# Minibinder mutations against a Bacillaceae competence protein

Target: MTIEKYYLINQHMMYMFGFHDRNGKVCTLVRQLDCAFIVDRSPMEILDDSLRCIGFNLKGAMDTSKIIMGNNMMCPVMINHIHSICVFPDKSHKHEDTIWFNPYHILRTQSLKRKTHIEFRNRRTLIIDSKLFSFNHKWKAAEQLSKITIENANNPISFIIEPPRKVRKRRSKIRK

Starting binder: SNPDIIDRIFRYEVRRGGRRVTRILFVDIDFEKQEVTVLGSSESDPGRSREKSFESPQELIRFLREYVRENR

Predicted complex (target, then binder):
């Protein structure tokens, strides 16, 4: 297997995580449905590359996620709303052992001695050090972000908002 | 239940020239086919996968130990 120089997240991506090569450069191991390979880019660079490919960037996507989900350092990231690709980290993106997951491929989770046993829809399994409740919280947040983002793209009326700050018709609900 | 295919991620440290270097061992075990695939980072062969068929748990364990030893 050769090391890939570039990678864009697609629907087959199940999870990915960073590690250091011999020179201290961060590389990524990507697990797809039928294969696994190494990319000579960090997980954060892959996220940013995937977003810039469709006219966005990672900073903007993370800021949007924080607005929708609240201010959270472990927010999910919407990668591609057209193809419904969303990812979430099992811990802060600043940790070296953080794993990014595509929630679409997760079938179920269960506790295993203070760790989480993940079963994927293709029957593959993985054990991670995160506790079950913490992992499931982030998983469900990613599903919620994906749902909200897709609904907002399909229903432009949902963007019609009256700003409450310094608006002339304060307490507009009083007048009918 | 009996998982058919297991992914495992091992992280370990080695010392090289006074520095700590973190290495990974990514293991894909298919118990139905009795095959193991290993991806690891090393100083000599970063990202080359190795595959092996095994007939027993002892063969699998021996293969993994040998791989880690060779890729220190």
């Amino acid at each position: 297997m050769t090391i890939e120089k570039y990678y864009l997240i697609n629907q087959h991506m199940m999870y990915m995580f960073g590690f250091h090569d011999r020179n201290g450069k961060v590389c990524t191991l990507v697990r797809q449905l039928d294969c696994a390979f190494i990319v000579d880019r960090s997980p954060m660079e892959i996220l940013d590359d995937s977003l810039r490919c469709i006219g966005f960037n990672l900073k903007g996507a993370m800021d949007t996620s924080k607005i929708i989900m609240g201010n959270n350092m472990m927010c999910p990231v919407m990668i591609n709303h057209i193809h419904s690709i969303c990812v979430f980290p099992d811990k802060s993106h600043k940790h070296e052992d953080t794993i990014w997951f595509n929630p679409y491929h997760i079938l179920r989770t269960q506790s295993l001695k203070r760790k989480t046993h993940i079963e994927f829809r293709n029957r593959r399994t993985l054990i991670i050090d995160s506790k079950l409740f913490s992992f499931n919280h982030k998983w469900k947040a990613a599903e919620q972000l994906s749902k909200i983002t897709i609904e907002n793209a399909n229903n432009p009326i949902s963007f019609i908002i009256e700003p409450p700050r310094k608006v002339r018709k304060r307490r507009s609900k009083i007048r009918k | 239940s009996n998982p058919d295919i297991i992914d495992r991620i091992f992280r370990y440290e080695v010392r090289r020239g006074g520095r700590r270097v973190t290495r990974i061992l990514f293991v894909d075990i298919d118990f139905e086919k009795q095959e193991v695939t290993v991806l690891g980072s090393s100083e000599s062969d970063p990202g080359r996968s190795r595959e092996k068929s095994f007939e027993s748990p002892q063969e699998l364990i021996r293969f993994l130990r040998e791989y880690v030893r060779e890729n220190r």

The target is a competence protein from Bacillaceae, and the binder is a 72-residue miniprotein. The site combines a hydrophobic strand surface (target Y15, F17, F19, L29, A36) with a strand running from R123 to I127. Target R31 and loops carrying M1, R22 and D97 lie around them.

All structures here are computer models, and every effect on binding is predicted from them rather than measured. Each candidate is built on and compared with the reference, the best design so far.

## R8Y/R11K/I24L/R48F

Binder R8 rests on target I127, R11 contacts target D97 and the G18 backbone, I24 lies against target F17 and F19, and R48 grazes target M1.

The combination is predicted to be harmful and is dropped. K11 forms salt bridges with target D97 and D129 but approaches the like-charged K91. L24 loses target F19, and Y8 and F48 make only glancing contact. Looser packing may outweigh the new salt bridges, though no mutation is isolated.

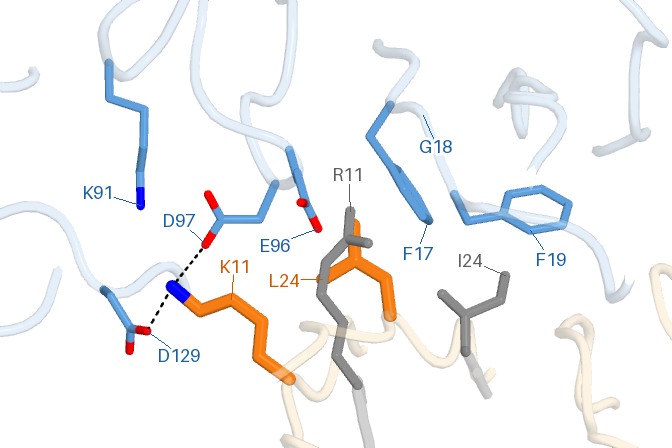
R11K and I24L near target F17, F19, K91, D97 and D129, with old side chains gray, new ones orange and target residues blue. In every panel, a dashed line is a polar contact in that particular model; only those that persist from model to model count as bonds in the text.

## D7K/E43I

Binder D7 forms salt bridges with target R31 and R124 and hydrogen bonds with Y15 and the T125 backbone. The backbone of binder E43 bonds to target R22.

The modelled interface deteriorates, so the reference stays. The binder shifts pose, with K7 only brushing target M1 and I43 making no lasting contact. Placing a positive charge beside arginines is the likely problem.

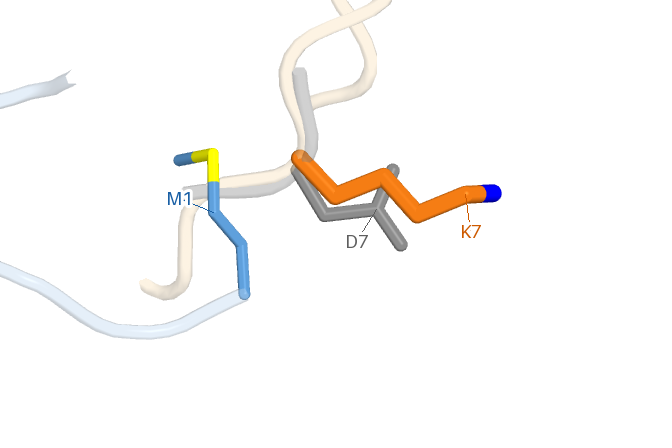
D7K with target M1.

## R48Y

Binder R48, in a loop, only skims target M1.

Tyrosine is predicted to be harmless, but earns no place in the reference. It skims M1 too, suggesting that this position contributes little.

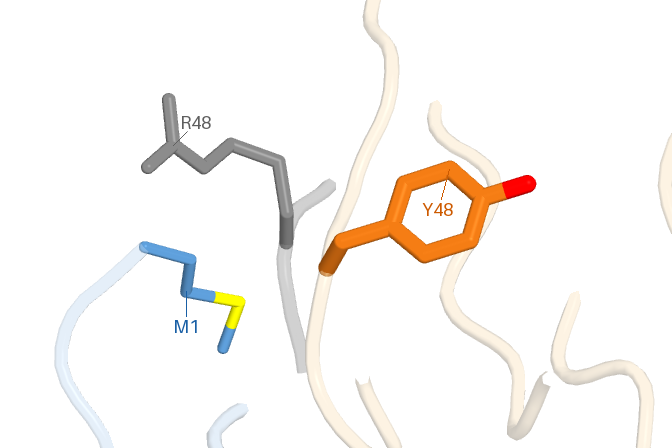
R48Y beside target M1.

## E43Y

Binder E43 reaches target R22 through a backbone hydrogen bond.

The modelled interface is about as good as before, and E43 stays. Y43 retains only slight contact with R22, while binder S49 gains a bond to the target M1 backbone, perhaps compensating.

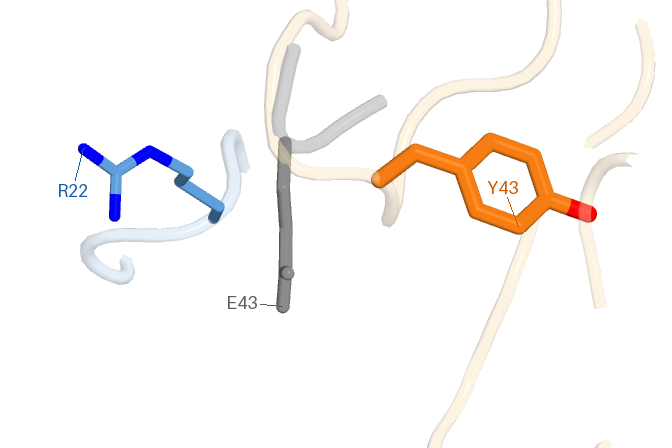
E43Y beside target R22.

## F26P/E43R

Binder F26 sits among target Y15, F17, L29, R31 and A36, and the E43 backbone bonds to target R22.

This pair is expected to hurt badly and is discarded. The model cannot place the binder reliably. Proline removes both a central aromatic ring and a backbone NH used in strand pairing, making it the likelier cause, although R43 could also repel target R22.

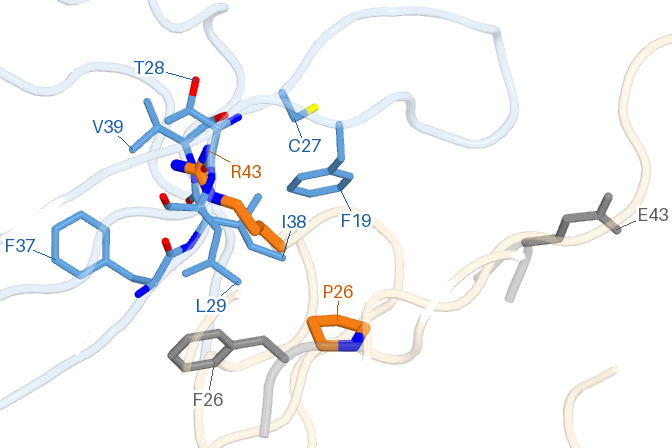
F26P and E43R with target F19, L29, F37 and I38.

## L39K/R48Q

Binder L39 covers target L29 and A36, while R48 lies at the fringe near target M1.

The candidate is predicted to be harmful and is set aside. The pose changes, and neither new residue holds a contact. Since position 48 tolerates tyrosine, suspicion falls on the lysine charge facing a nonpolar patch.

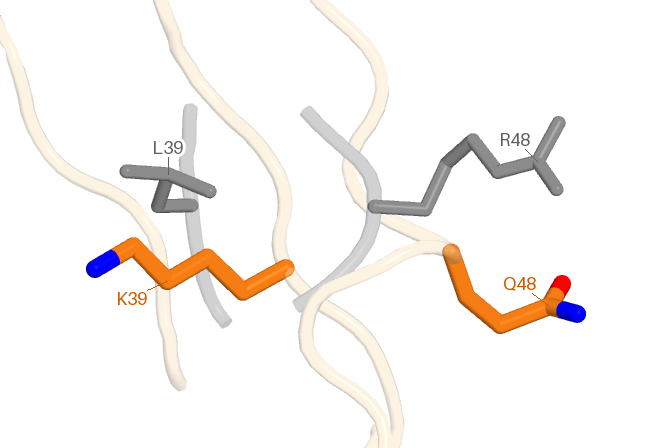
L39K and R48Q, with no target residue near enough to draw.

## V21E

Binder V21, on the second strand, has no persistent contact with the target.

Glutamate is predicted to be helpful, and this candidate becomes the reference. E21 lies against target H20, and binder R16 now engages target N23. Binder R11 switches its backbone partner from target G18 to D97, while L39 loses target L29. The longer, polar side chain may help anchor this edge of the interface.

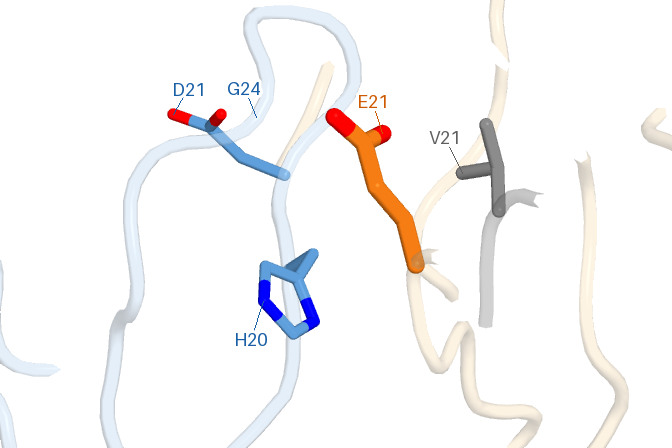
V21E near target H20, D21 and G24.

## R16L/S44G

Binder R16 leans on target N23 and bonds to its backbone. The backbone of binder S44 bonds to target R22.

The modelled interface deteriorates sharply, leaving the reference as it is. No dependable pose emerges. Leucine cannot supply arginine's hydrogen bond, and glycine may loosen the loop, but their effects cannot be separated.

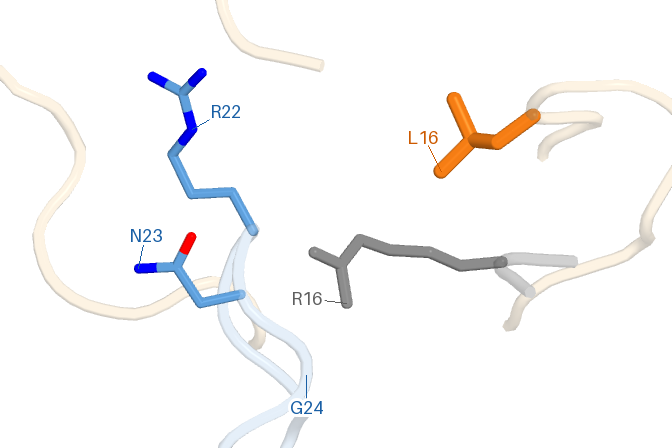
R16L near target R22, N23 and G24.

## D7E

Binder D7 pairs with target R31 and R124, contacts Y15 and bonds to the T125 backbone.

The longer acid is predicted to be harmless, with no gain, so D7 remains. E7 preserves those salt bridges and hydrogen bonds, suggesting that charge matters more here than length.

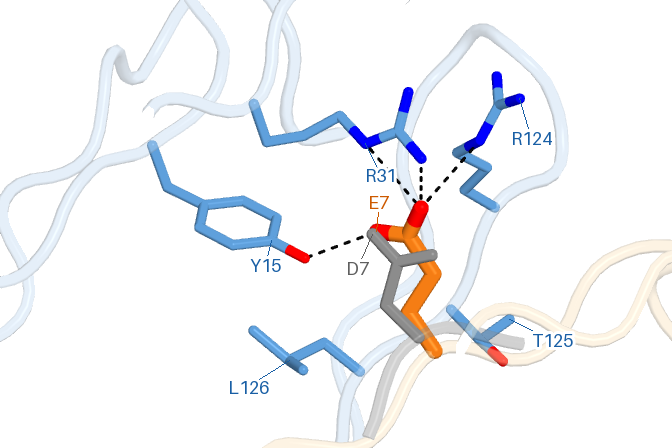
D7E among target Y15, R31, R124 and T125.

## I5L

Binder I5 lies along target R124 and pairs with T125 through its backbone.

Leucine is expected to help and is carried forward. It makes the same contacts, while binder L39 returns from target M1 to L29. The contacts do not clearly explain the gain.

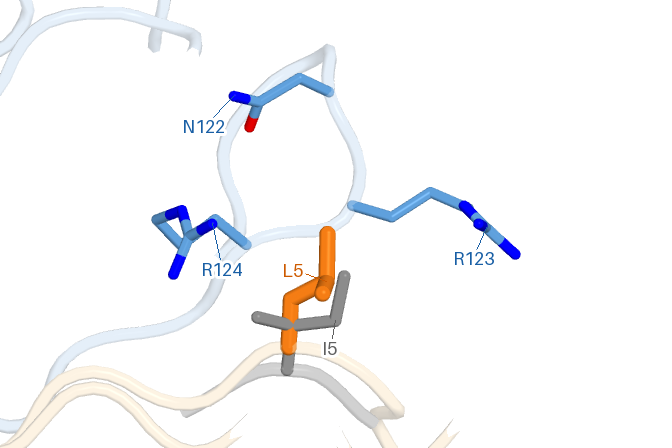
I5L beside target N122, R123 and R124.

## P3Y/I24F/F26G/L39V

Binder P3 touches target T125. Binder I24, F26 and L39 together cover target Y15, F17, F19, L29 and A36.

The set is predicted to be very harmful and is rejected. The binder has no well-defined placement. Removing the F26 ring and shortening residue 39 probably hollow out the hydrophobic contact, although the other mutations may contribute.

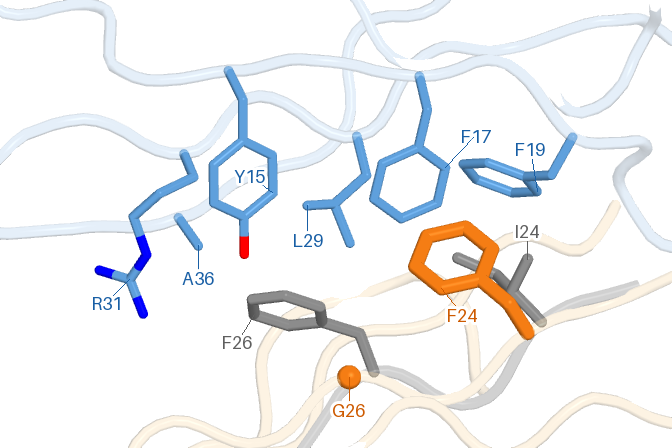
I24F and F26G over target Y15, F17, F19, L29 and A36.

## L5F/T22N/S44I/R48H

Binder L5 contacts target R124 and T125. The backbones of binder T22 and S44 bond to target H20 and R22 respectively, and R48 brushes target M1.

Overall the modelled interface holds level, and the reference is retained. F5 and N22 preserve backbone pairing, which plausibly depends little on the side chain. I44 loses the bond to target R22, but binder D45 gains a salt bridge there. H48 remains peripheral.

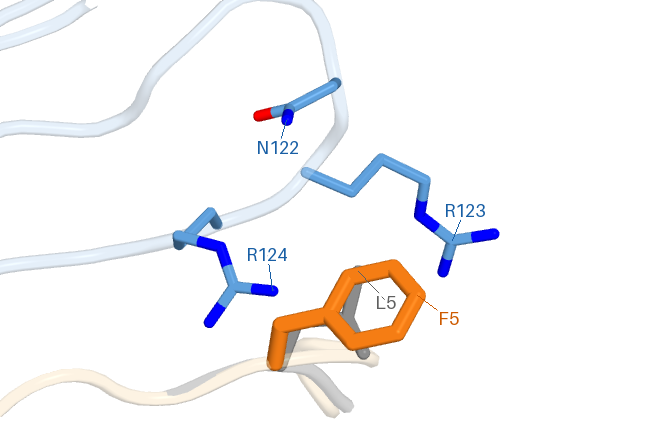
L5F beside target N122, R123 and R124.

## L39R

Binder L39 rests on target L29 and A36.

Arginine is expected to hurt severely, so leucine stays. The model finds no convincing bound arrangement. This mutation alone accounts for the result, probably by forcing a positive charge onto a nonpolar patch near target R31, which also fits the earlier lysine candidate.

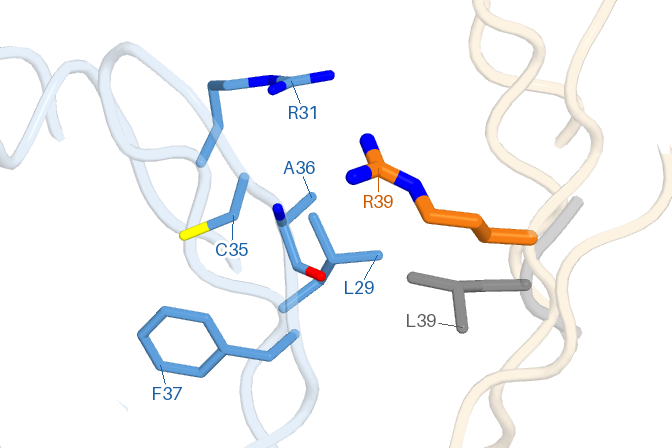
L39R near target L29, R31, A36 and F37.

## I24V/S42A

Binder I24 touches target F17, F19 and L29, whereas S42 has no regular partner.

The modelled interface improves, and both mutations enter the reference. V24 retains target F17 and F19, and the A42 backbone bonds to target R22. Binder R23 and S41 gain bonds to the backbones of target R22 and H20 respectively, while giving up other contacts. Smaller side chains may let this region settle better, but neither mutation is tested alone.

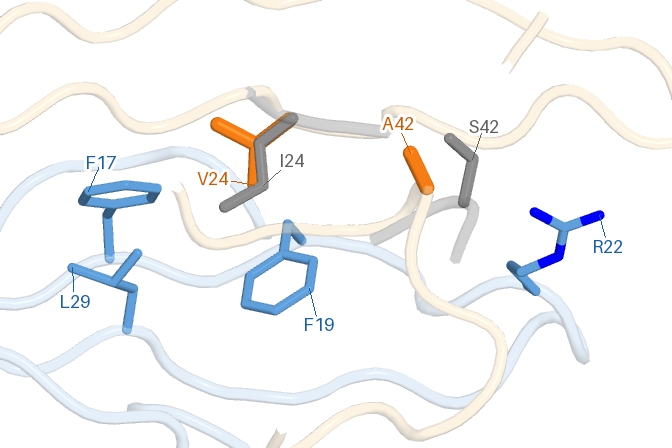
I24V and S42A with target F17, F19, R22 and L29.

## V36A

Binder V36, on the third strand, makes no sustained target contact.

Alanine is predicted to be harmful and is not kept. It makes no contact either, yet binder L5, D7 and R23 each lose an interaction. Valine favors strands and may support the fold that positions these residues.

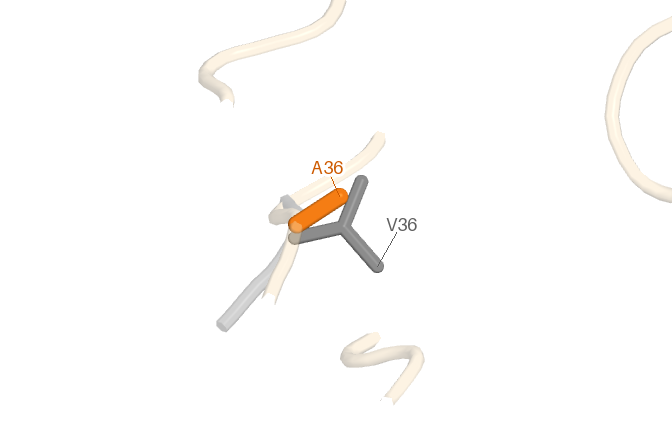
V36A, with no target residue near enough to draw.

## L5M/E32W/E35V/L39M

Binder L5 contacts target R124 and T125, and L39 covers target L29 and A36. Binder E32 grazes target R123, and E35 has no stable partner.

Together these are expected to help, giving a new reference. M39 keeps leucine's partners and also reaches target I38. M5 retains R124 and the T125 pairing, while W32 and V35 hold no target contacts. Broader nonpolar coverage by M39 is a plausible reason, though the credit cannot be assigned.

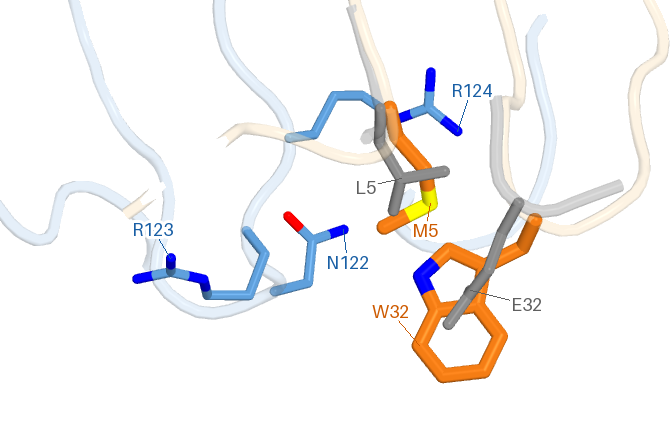
L5M and E32W near target N122, R123 and R124.

## The resulting design

The best design overall: SNPDMIDRIFRYEVRRGGRRETRVLFVDIDFWKQVVTVMGSAESDPGRSREKSFESPQELIRFLREYVRENR

It carries I5M/V21E/I24V/E32W/E35V/L39M/S42A. Its interface is modelled with confidence and is predicted to be far better than the starting one.

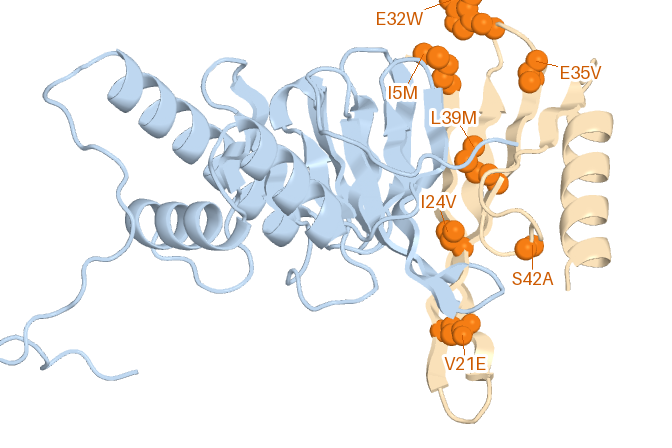
The final complex, with the target pale blue, the binder pale orange and side chains that differ from the start as orange spheres.

## What the target favors

The predictions favor a hydrophobic center, with binder I9, V24, F26 and M39 covering target F17 and its neighbors. They support an aromatic ring at 26, a compact aliphatic residue at 24, and leucine or methionine at 39.

Beside this center, the models favor acids at binder 7 and 28, facing target R31 and R124. Aspartate and glutamate both suit position 7. Binder residues 5 and 7 pair with the target T125 backbone, and leucine or methionine serves well at 5. At the other edge, binder E21 and T22 meet target H20, while R16, R23, S41 and A42 engage target R22. Binder position 48 appears permissive.

The predictions argue against positive charge at binder 39 and against trimming V36 to alanine. On evidence from combined mutations only, they also disfavor lysine at 7, proline or glycine at 26, and R16L together with S44G.